Target, lipopolysaccharide export system protein LptA from Halomonas anticariensis: MTRLFRSPSKPRFPSGLLMAGMLATLAALPVQALESDANAPIEVTADRLDLDEHAGTAIYTGDVDIQQGSMQLTGERVEILRNDAGEVTRITATGDRAYIEQRPAPDEPIVRGWGRKIIYHAAERRVELINQAELHQAHDTFDGGYVQYYLDSRTVQARSDVEGQERQRVRMTLNPEQE

Starting binder, a 126-residue nanobody: QVQLVESGGGLVQAGGSLRLSCAASGRTFSIVIMGWFRQAQGKEREFVATIIWSDDPLYYTNSVKGRFTISRDDATNTVYLQMNSLKPEDTAIYYCAAITRRSGIRPRDEDDYDYWGQGTQVTVSS

This is the structural model for those sequences.
């Protein structure tokens, strides 16, 4: 299987650099030619890698930095889970704090999240921020012990209950005059 | 045992392209990671790129990002390094290497690689 998280039925485009490109005949294709973050190559920086045969997972440790398209995830330890088709289904990061950013759509601002544990569920495009959680969405901020965010619906749920000794009360700042 | 044989090196003008191949044979099912390293005259061997044998590319060294692509062909047990926009600074002997261990792997550390090819010379003229 050729690598690159291939979309099935897409025509291969030797990404022609159209030096003399004159005809606008293909302008109707650009929207469908863009790849999602899930189809972008994953680039990883870490000190150590462990592959868990029983779980089918890759575990990265040591100042981990993962980039896939617009998504960047950092932490002390990151676990990537793939399904049988090789698609990423879940990414779990831990640290003091772990950090994620991602652009929900091409023309939207980057959403940024922090937590001592972050779980990204790729199929749902859902992010869980756990313990010392903080979410920045445009000009709105949400703080709490647990925050989850759905990228597509832009739904935020936050609560104070966190396993541990200190309750982290929910706080949010909303700016109704922003776009 | 795993044997690795590189090919595809040669002389090319700056701005040109080459594709290196690394054919693996023997107990290829035991390979976990394949990597490319290079050694220029008078310098230490340096990491270039790695790929998990069953997955996508992991790492590229910064000086080759956007110009080099590591890839794999399962049918032939071959890993490729496509090198575009070559510069004189890319002149080196290029080595293919493999890791057969599944834990405690440092993919950019040459000391973690268990098997090595003989190397293929790439020369980029200005």

The target site comprises strand residues Ile42–Thr45, Asp47–Leu51, Gly56–Ala58, Tyr60, Ile80 and Arg82, with Ala46, Glu53, Gly86 and Val88 in loops. Numbering is sequential along each chain and follows no antibody scheme. All structures and binding effects described here are computed, not measured. Each mutant is built on and compared with the baseline, the best design so far, which is initially the starting nanobody.

## Mutant 1

S30R/I52E is predicted to be deleterious. The mutations add a positive charge to CDR1 and a negative one to CDR2. Neither this mutant nor the starting nanobody is placed reliably on the target, so contacts cannot explain the difference. The baseline stands.

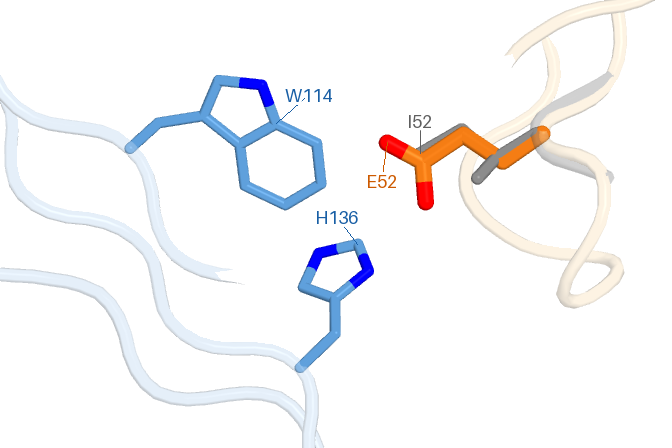
I52E near target Trp114 and His136, with the old binder laid onto the new pose (old side chain gray, new orange, target residues blue). The close-ups each come from a single predicted structure, whose polar contacts are dashed; the description keeps to bonds found in a majority of the models.

## Mutant 2

S54F/L58T, in CDR2, is expected to enhance affinity and becomes the baseline. A defined binding mode now emerges. Binder Phe54 rests against target Leu51, Glu53 and Arg82, offering a broad nonpolar surface that serine lacks. Binder Thr58 pairs its backbone with target Ile42 and Val44, much as neighboring strands do, and makes another hydrogen bond to the Ile42 backbone. Either mutation, or both, could account for the gain.

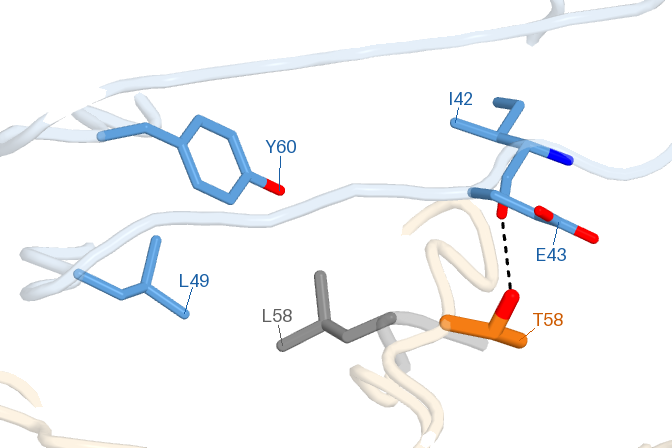
L58T with target Ile42, Glu43, Leu49 and Tyr60.

## Mutant 3

V32K/D55L is predicted to be highly beneficial, and both mutations are retained. In CDR1, Lys32 keeps valine's contact with target Leu51 and reaches Glu53 to form a salt bridge. In CDR2, Leu55 trades aspartate's salt bridge to target Arg82 for nonpolar contact with Val88. Binder Phe54 also leaves Glu53 and settles against target Gly56, Thr57 and Ala58. The new charge pair and broader packing plausibly outweigh the lost salt bridge.

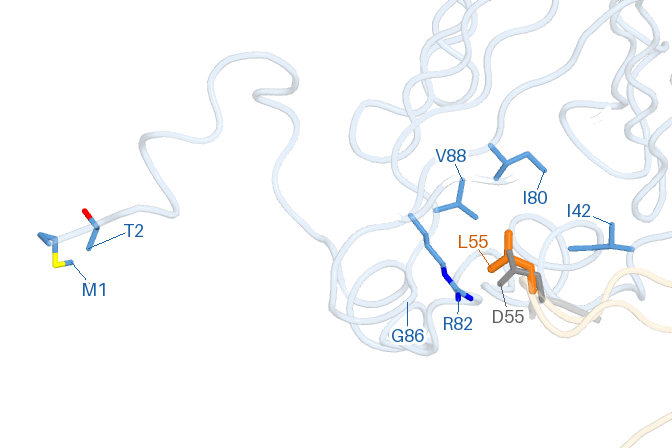
D55L with nearby target residues, including Ile80, Arg82, Gly86 and Val88.

## Mutant 4

D56G/G104L is expected to reduce affinity and is discarded. Binder position 56, in CDR2, only grazes target Ile42 with either residue, and position 104, in CDR3, keeps its backbone hydrogen bond to target Asp50. The contacts thus leave the loss unexplained, although removing or adding a glycine can alter a loop's preferred shape.

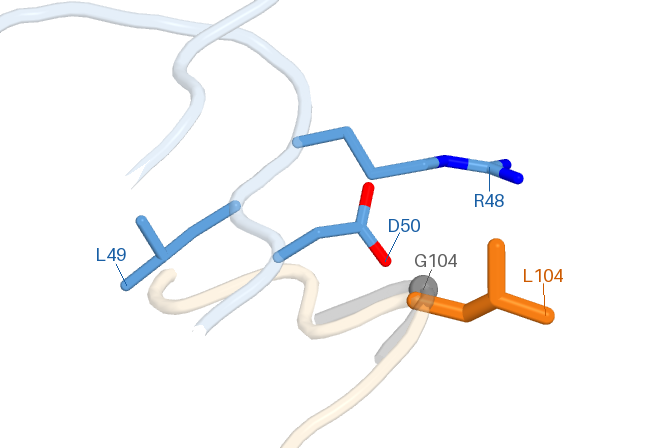
G104L beside target Arg48, Leu49 and Asp50.

## Mutant 5

F54N/P57L is predicted to be very harmful, so the baseline is unchanged. In the baseline, binder Phe54 lies against target Leu51, Gly56, Thr57, Ala58, Ile80 and Arg82, while Pro57 covers Ile42 and Val44. The mutant has no dependable binding mode. Small, polar asparagine is probably a poor substitute for the ring, and leucine lacks proline's backbone restraint, but the effects are not separated here.

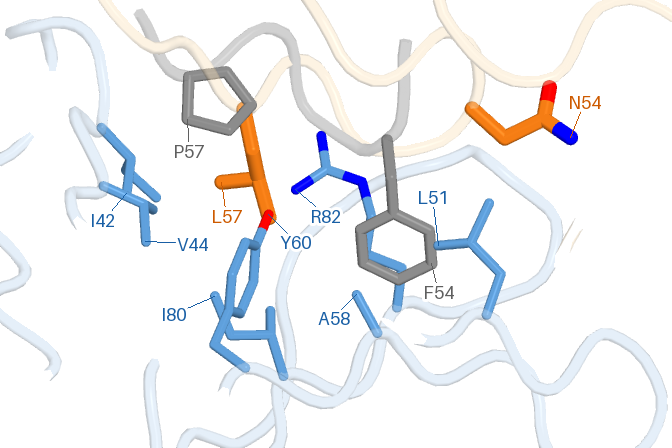
F54N/P57L among target Ile42, Val44, Leu51, Ile80 and Arg82.

## Mutant 6

I33L/S103R is predicted to be helpful and is carried forward. In CDR3, Ser103 only brushes target Leu49 and Asp50, whereas the longer, positive Arg103 forms a salt bridge with Asp52. CDR1 position 33 stays in marginal contact with Leu49, and binder Tyr59 gains a hydrogen bond to the target Ala46 backbone. The salt bridge is a plausible contributor, though it is not tested alone.

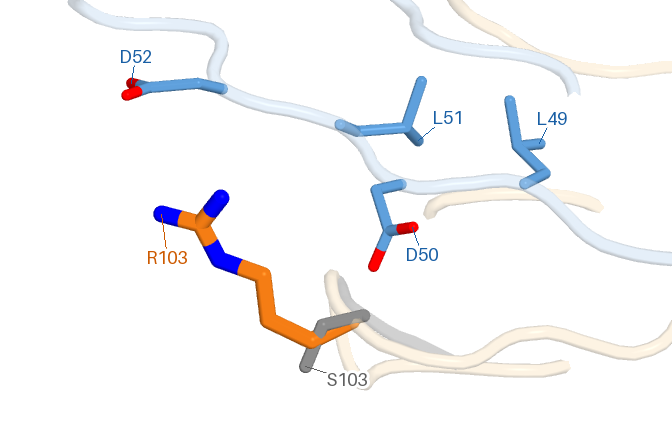
S103R alongside target Leu49, Asp50, Leu51 and Asp52.

## Mutant 7

F54I alone is expected to reduce affinity and is not kept. Binder Ile54 still touches target Leu51 and Arg82 but no longer reaches Gly56, Thr57, Ala58 or Ile80. Binder Leu55 picks up contact with Arg82, apparently without compensating. Hydrophobicity therefore seems insufficient at position 54, where the size and flat shape of phenylalanine suit the surface better.

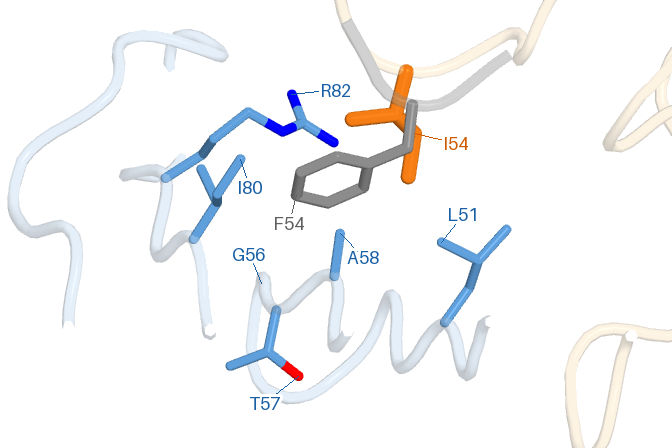
F54I with target Leu51, Gly56, Thr57, Ala58, Ile80 and Arg82.

## Mutant 8

For F54Q/G104V, a large reduction in affinity is expected, and the baseline remains. Glutamine puts a flexible polar chain in place of the binder's well-packed ring. Valine adds a branched side chain where binder Gly104 hydrogen-bonds through its backbone to target Asp50. The mutant cannot be positioned with confidence, and either mutation may be responsible.

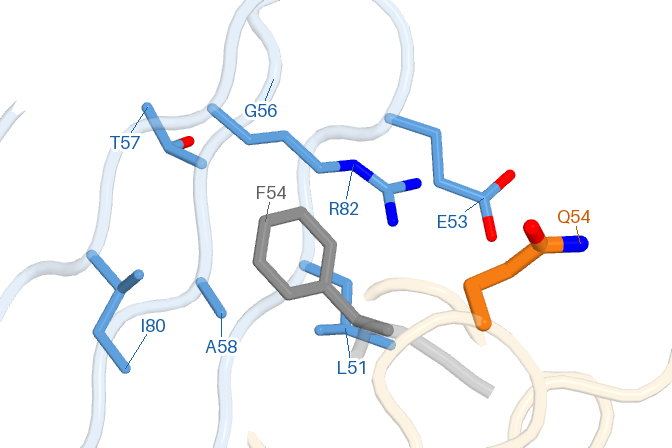
F54Q laid onto the earlier design's pose, near target Leu51, Glu53, Ile80 and Arg82.

## Mutant 9

The single mutation P57G is predicted to be deleterious and is dropped. The ring of binder Pro57 sits against target Ile42 and Val44, which glycine scarcely reaches, although binder Leu55 gains contact with Arg82. The loss probably reflects reduced nonpolar contact, and perhaps a looser backbone just before the strand-like pairing at binder Thr58.

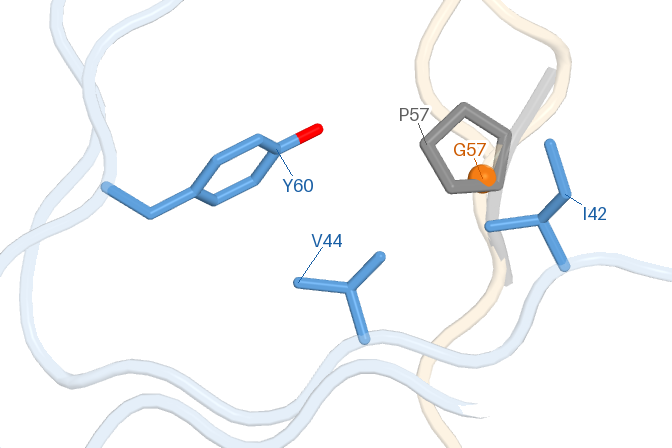
P57G facing target Ile42, Val44 and Tyr60.

## Mutant 10

F54L/P57L is predicted to be strongly deleterious and does not replace the baseline. Both binder positions remain hydrophobic, yet no reliable complex is obtained. As with the single mutations at these positions, this suggests that the target surfaces around Leu51 and Ile42 favor particular shapes, here the phenylalanine and proline rings.

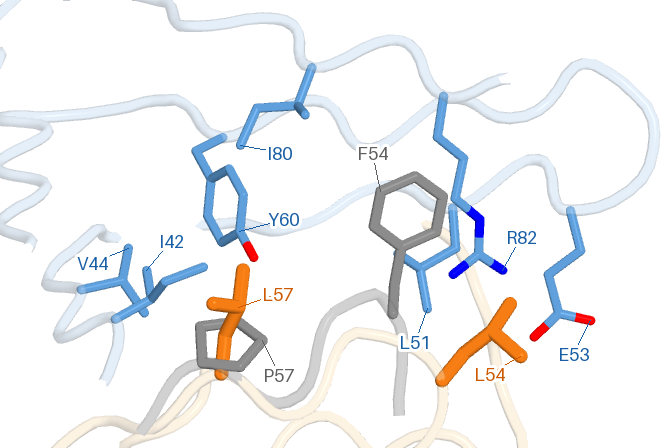
F54L/P57L laid onto the earlier design's pose, with target Ile42, Val44, Leu51, Ile80 and Arg82.

## Mutant 11

L55A/R103L is expected to reduce affinity sharply and is set aside. The short binder Ala55 touches target Arg82 instead of Val88, and Leu103 leans on Asp50 with no charge to pair with Asp52. Binder Phe54 also loses target Ala58, Ile80 and Arg82, hinting that Leu55 helps to seat its neighbor. New contacts from binder Leu33 to target Leu49 and binder Ile52 to target Leu51 do not appear to offset these losses.

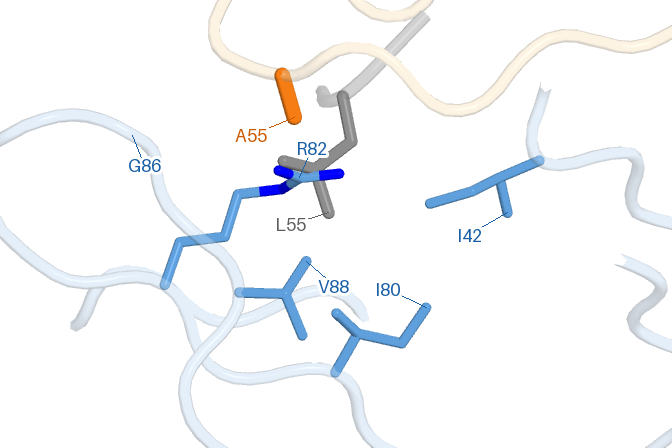
L55A near target Ile80, Arg82, Gly86 and Val88.

## Mutant 12

L33W/R106V is predicted to be severely harmful, leaving the baseline in place. Binder Leu33 has only slight contact with target Leu49, while Arg106, in CDR3, lies against target Arg48 despite their like charges. Valine removes that potential repulsion, but the mutant has no well-defined placement. Tryptophan may be too bulky, or the long arginine chain may supply useful packing.

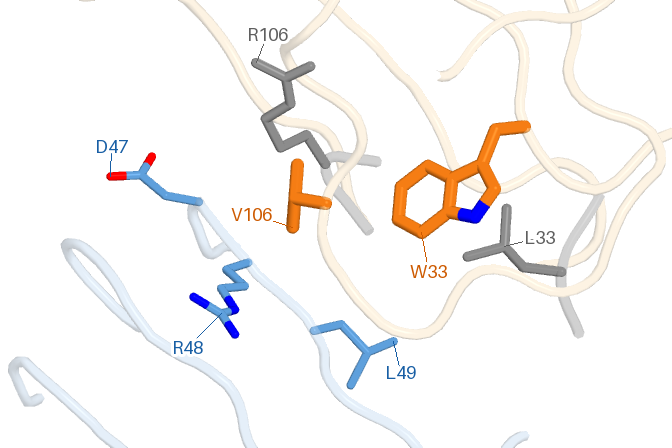
L33W/R106V beside target Asp47, Arg48 and Leu49.

## Mutant 13

F54S/P57I is expected to reduce affinity greatly and is not adopted. The binder shifts, leaving Ser54 just skimming target Glu53 and moving position 57 from target Ile42 and Val44 to Ile80. Binder Thr58 loses hydrogen bonds to the Ile42 and Val44 backbones, and Leu55 exchanges Val88 for Arg82. Binder Tyr59 newly engages target Tyr60, but this seems a poor exchange for the original CDR2 anchoring.

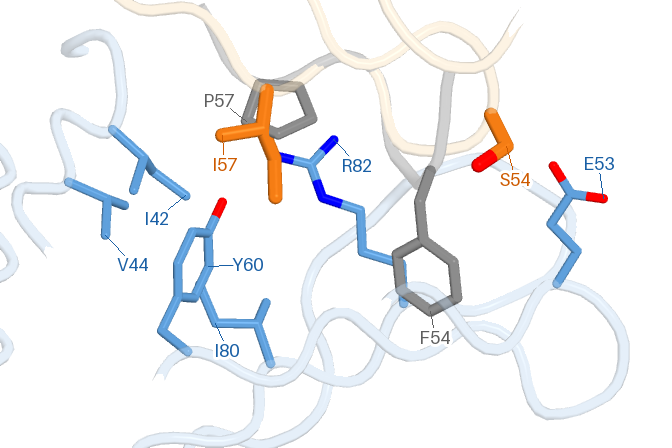
F54S/P57I, with the old binder laid onto the new pose, near target Ile42, Val44, Glu53, Tyr60 and Ile80.

## Mutant 14

R102S is predicted to be beneficial and becomes the baseline. With either residue, this CDR3 position contacts target Leu51 and forms a backbone-to-backbone hydrogen bond with it, so the contacts do not explain the gain. Serine may preserve the pairing while removing a long, charged side chain next to binder Arg103.

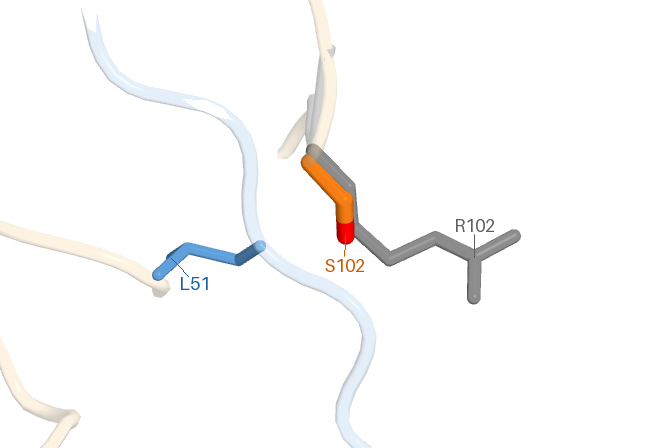
R102S against target Leu51.

## Mutant 15

A steep reduction in affinity is expected for F54W/P57Y, which is not retained. Binder Trp54 keeps target Leu51, Gly56 and Thr57, adds Glu53 and makes a backbone hydrogen bond to Arg82, but gives up Ala58 and Ile80. Binder Tyr57 extends to Ile80 while still covering Ile42 and Val44. Among other rearrangements, binder Lys32 loses target Leu51 and Leu55 loses Val88. The larger rings may crowd CDR2 out of its best fit.

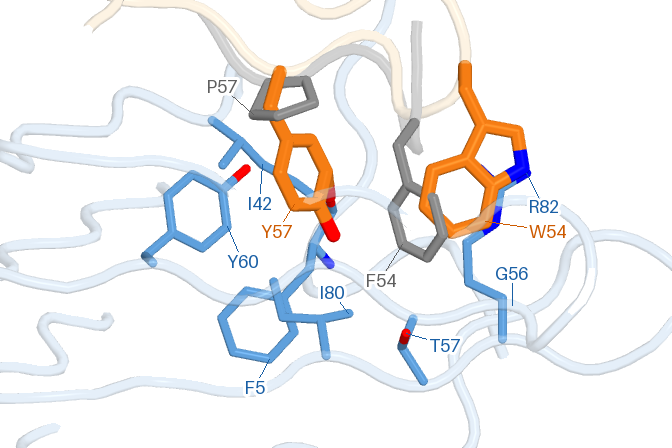
F54W/P57Y, with the old binder laid onto the new pose, among target Ile42, Gly56, Thr57, Ile80 and Arg82.

## Mutant 16

P57K/Y59D is predicted to be highly deleterious, and the baseline holds. Binder Lys57 still contacts target Ile42 and Val44 and adds Glu43. Binder Tyr59 lies on target Val44 and Thr45 and hydrogen-bonds to the Ala46 backbone, whereas the short, charged Asp59 makes no lasting contact. The binder moves, and Phe54 loses target Thr57 and Ala58. Losing the tyrosine probably contributes, although the proline is also gone.

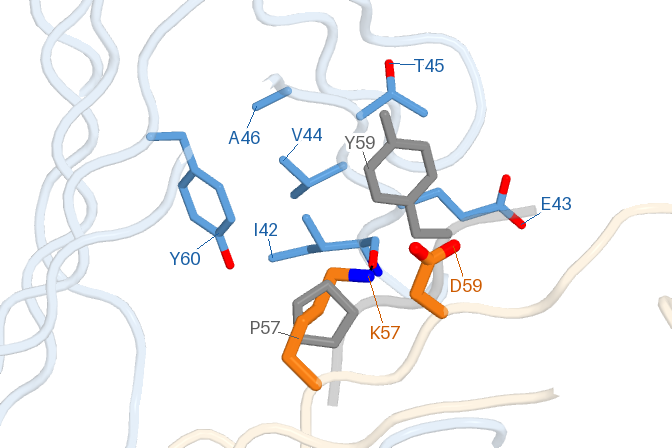
P57K/Y59D along target Ile42 to Ala46, with Tyr60.

## Mutant 17

F54S/P57T is predicted to be very harmful and is discarded. Binder Thr57 maintains contact with target Ile42 and Val44, but Ser54 offers only a hydrogen bond to Glu53 in place of the ring's extensive packing. Binder Lys32 loses target Leu51, Leu55 loses Val88, and Tyr59 loses its bond to Ala46. Added nonpolar contacts at binder positions 33, 52 and 55 do not seem to make up the difference.

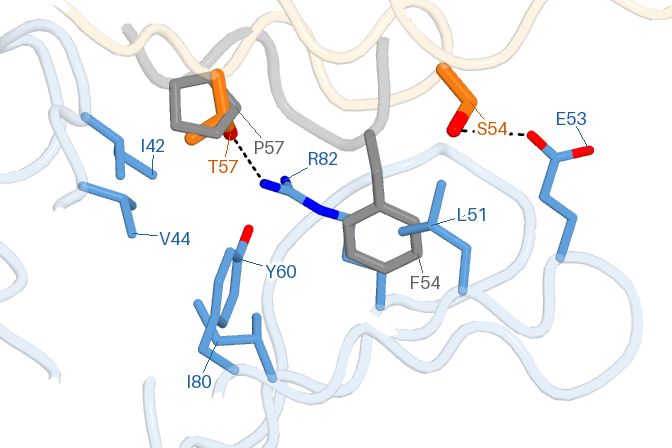
F54S/P57T with target Ile42, Val44, Leu51, Glu53, Ile80 and Arg82.

## The design and its interface

The best design overall is mutant 14, which carries V32K/I33L/S54F/D55L/L58T/R102S/S103R. It has a confidently modelled interface and is expected to have much higher affinity than the starting nanobody.

Final sequence: QVQLVESGGGLVQAGGSLRLSCAASGRTFSIKLMGWFRQAQGKEREFVATIIWFLDPTYYTNSVKGRFTISRDDATNTVYLQMNSLKPEDTAIYYCAAITRSRGIRPRDEDDYDYWGQGTQVTVSS

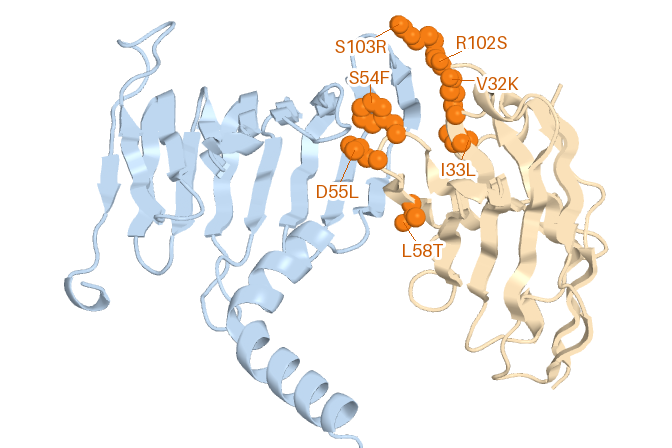
The whole final complex, with the target pale blue, the binder pale orange and side chains that differ from the start as orange spheres.

The predictions favor a binder that pairs with the target backbone in two places: Thr58 with target Ile42 and Val44, and Ser102 and Ile105 with target Leu51 and Leu49. Binder Gly104 adds a backbone bond to Asp50. At position 102, small serine is preferred to arginine.

CDR2 supplies much of the side-chain fit. The favored residues are phenylalanine at 54 for the target patch between Leu51 and Arg82, leucine at 55 for Val88, proline at 57 for Ile42 and Val44, and tyrosine at 59 for Val44 to Ala46. Support is most direct for Phe54 and Pro57, each tested alone. Binder Ile52 adds contact with target Leu49 and Tyr60, and framework Tyr60 of the binder touches target Glu43.

Positive residues appear to suit the target's acidic groups, with binder Arg108 bridging to Asp47. Lys32 and Arg103 arrive in favorable mutants, but their salt bridges are not evident in the final model, so their roles are less certain.

The predictions argue against replacing Phe54 or Pro57 with any residue tried, whether smaller, larger or polar. Shortening Leu55, putting aspartate at 59, adding bulk at 33 or 104, and making Arg103 or Arg106 hydrophobic also look unfavorable, although each is seen only alongside another mutation.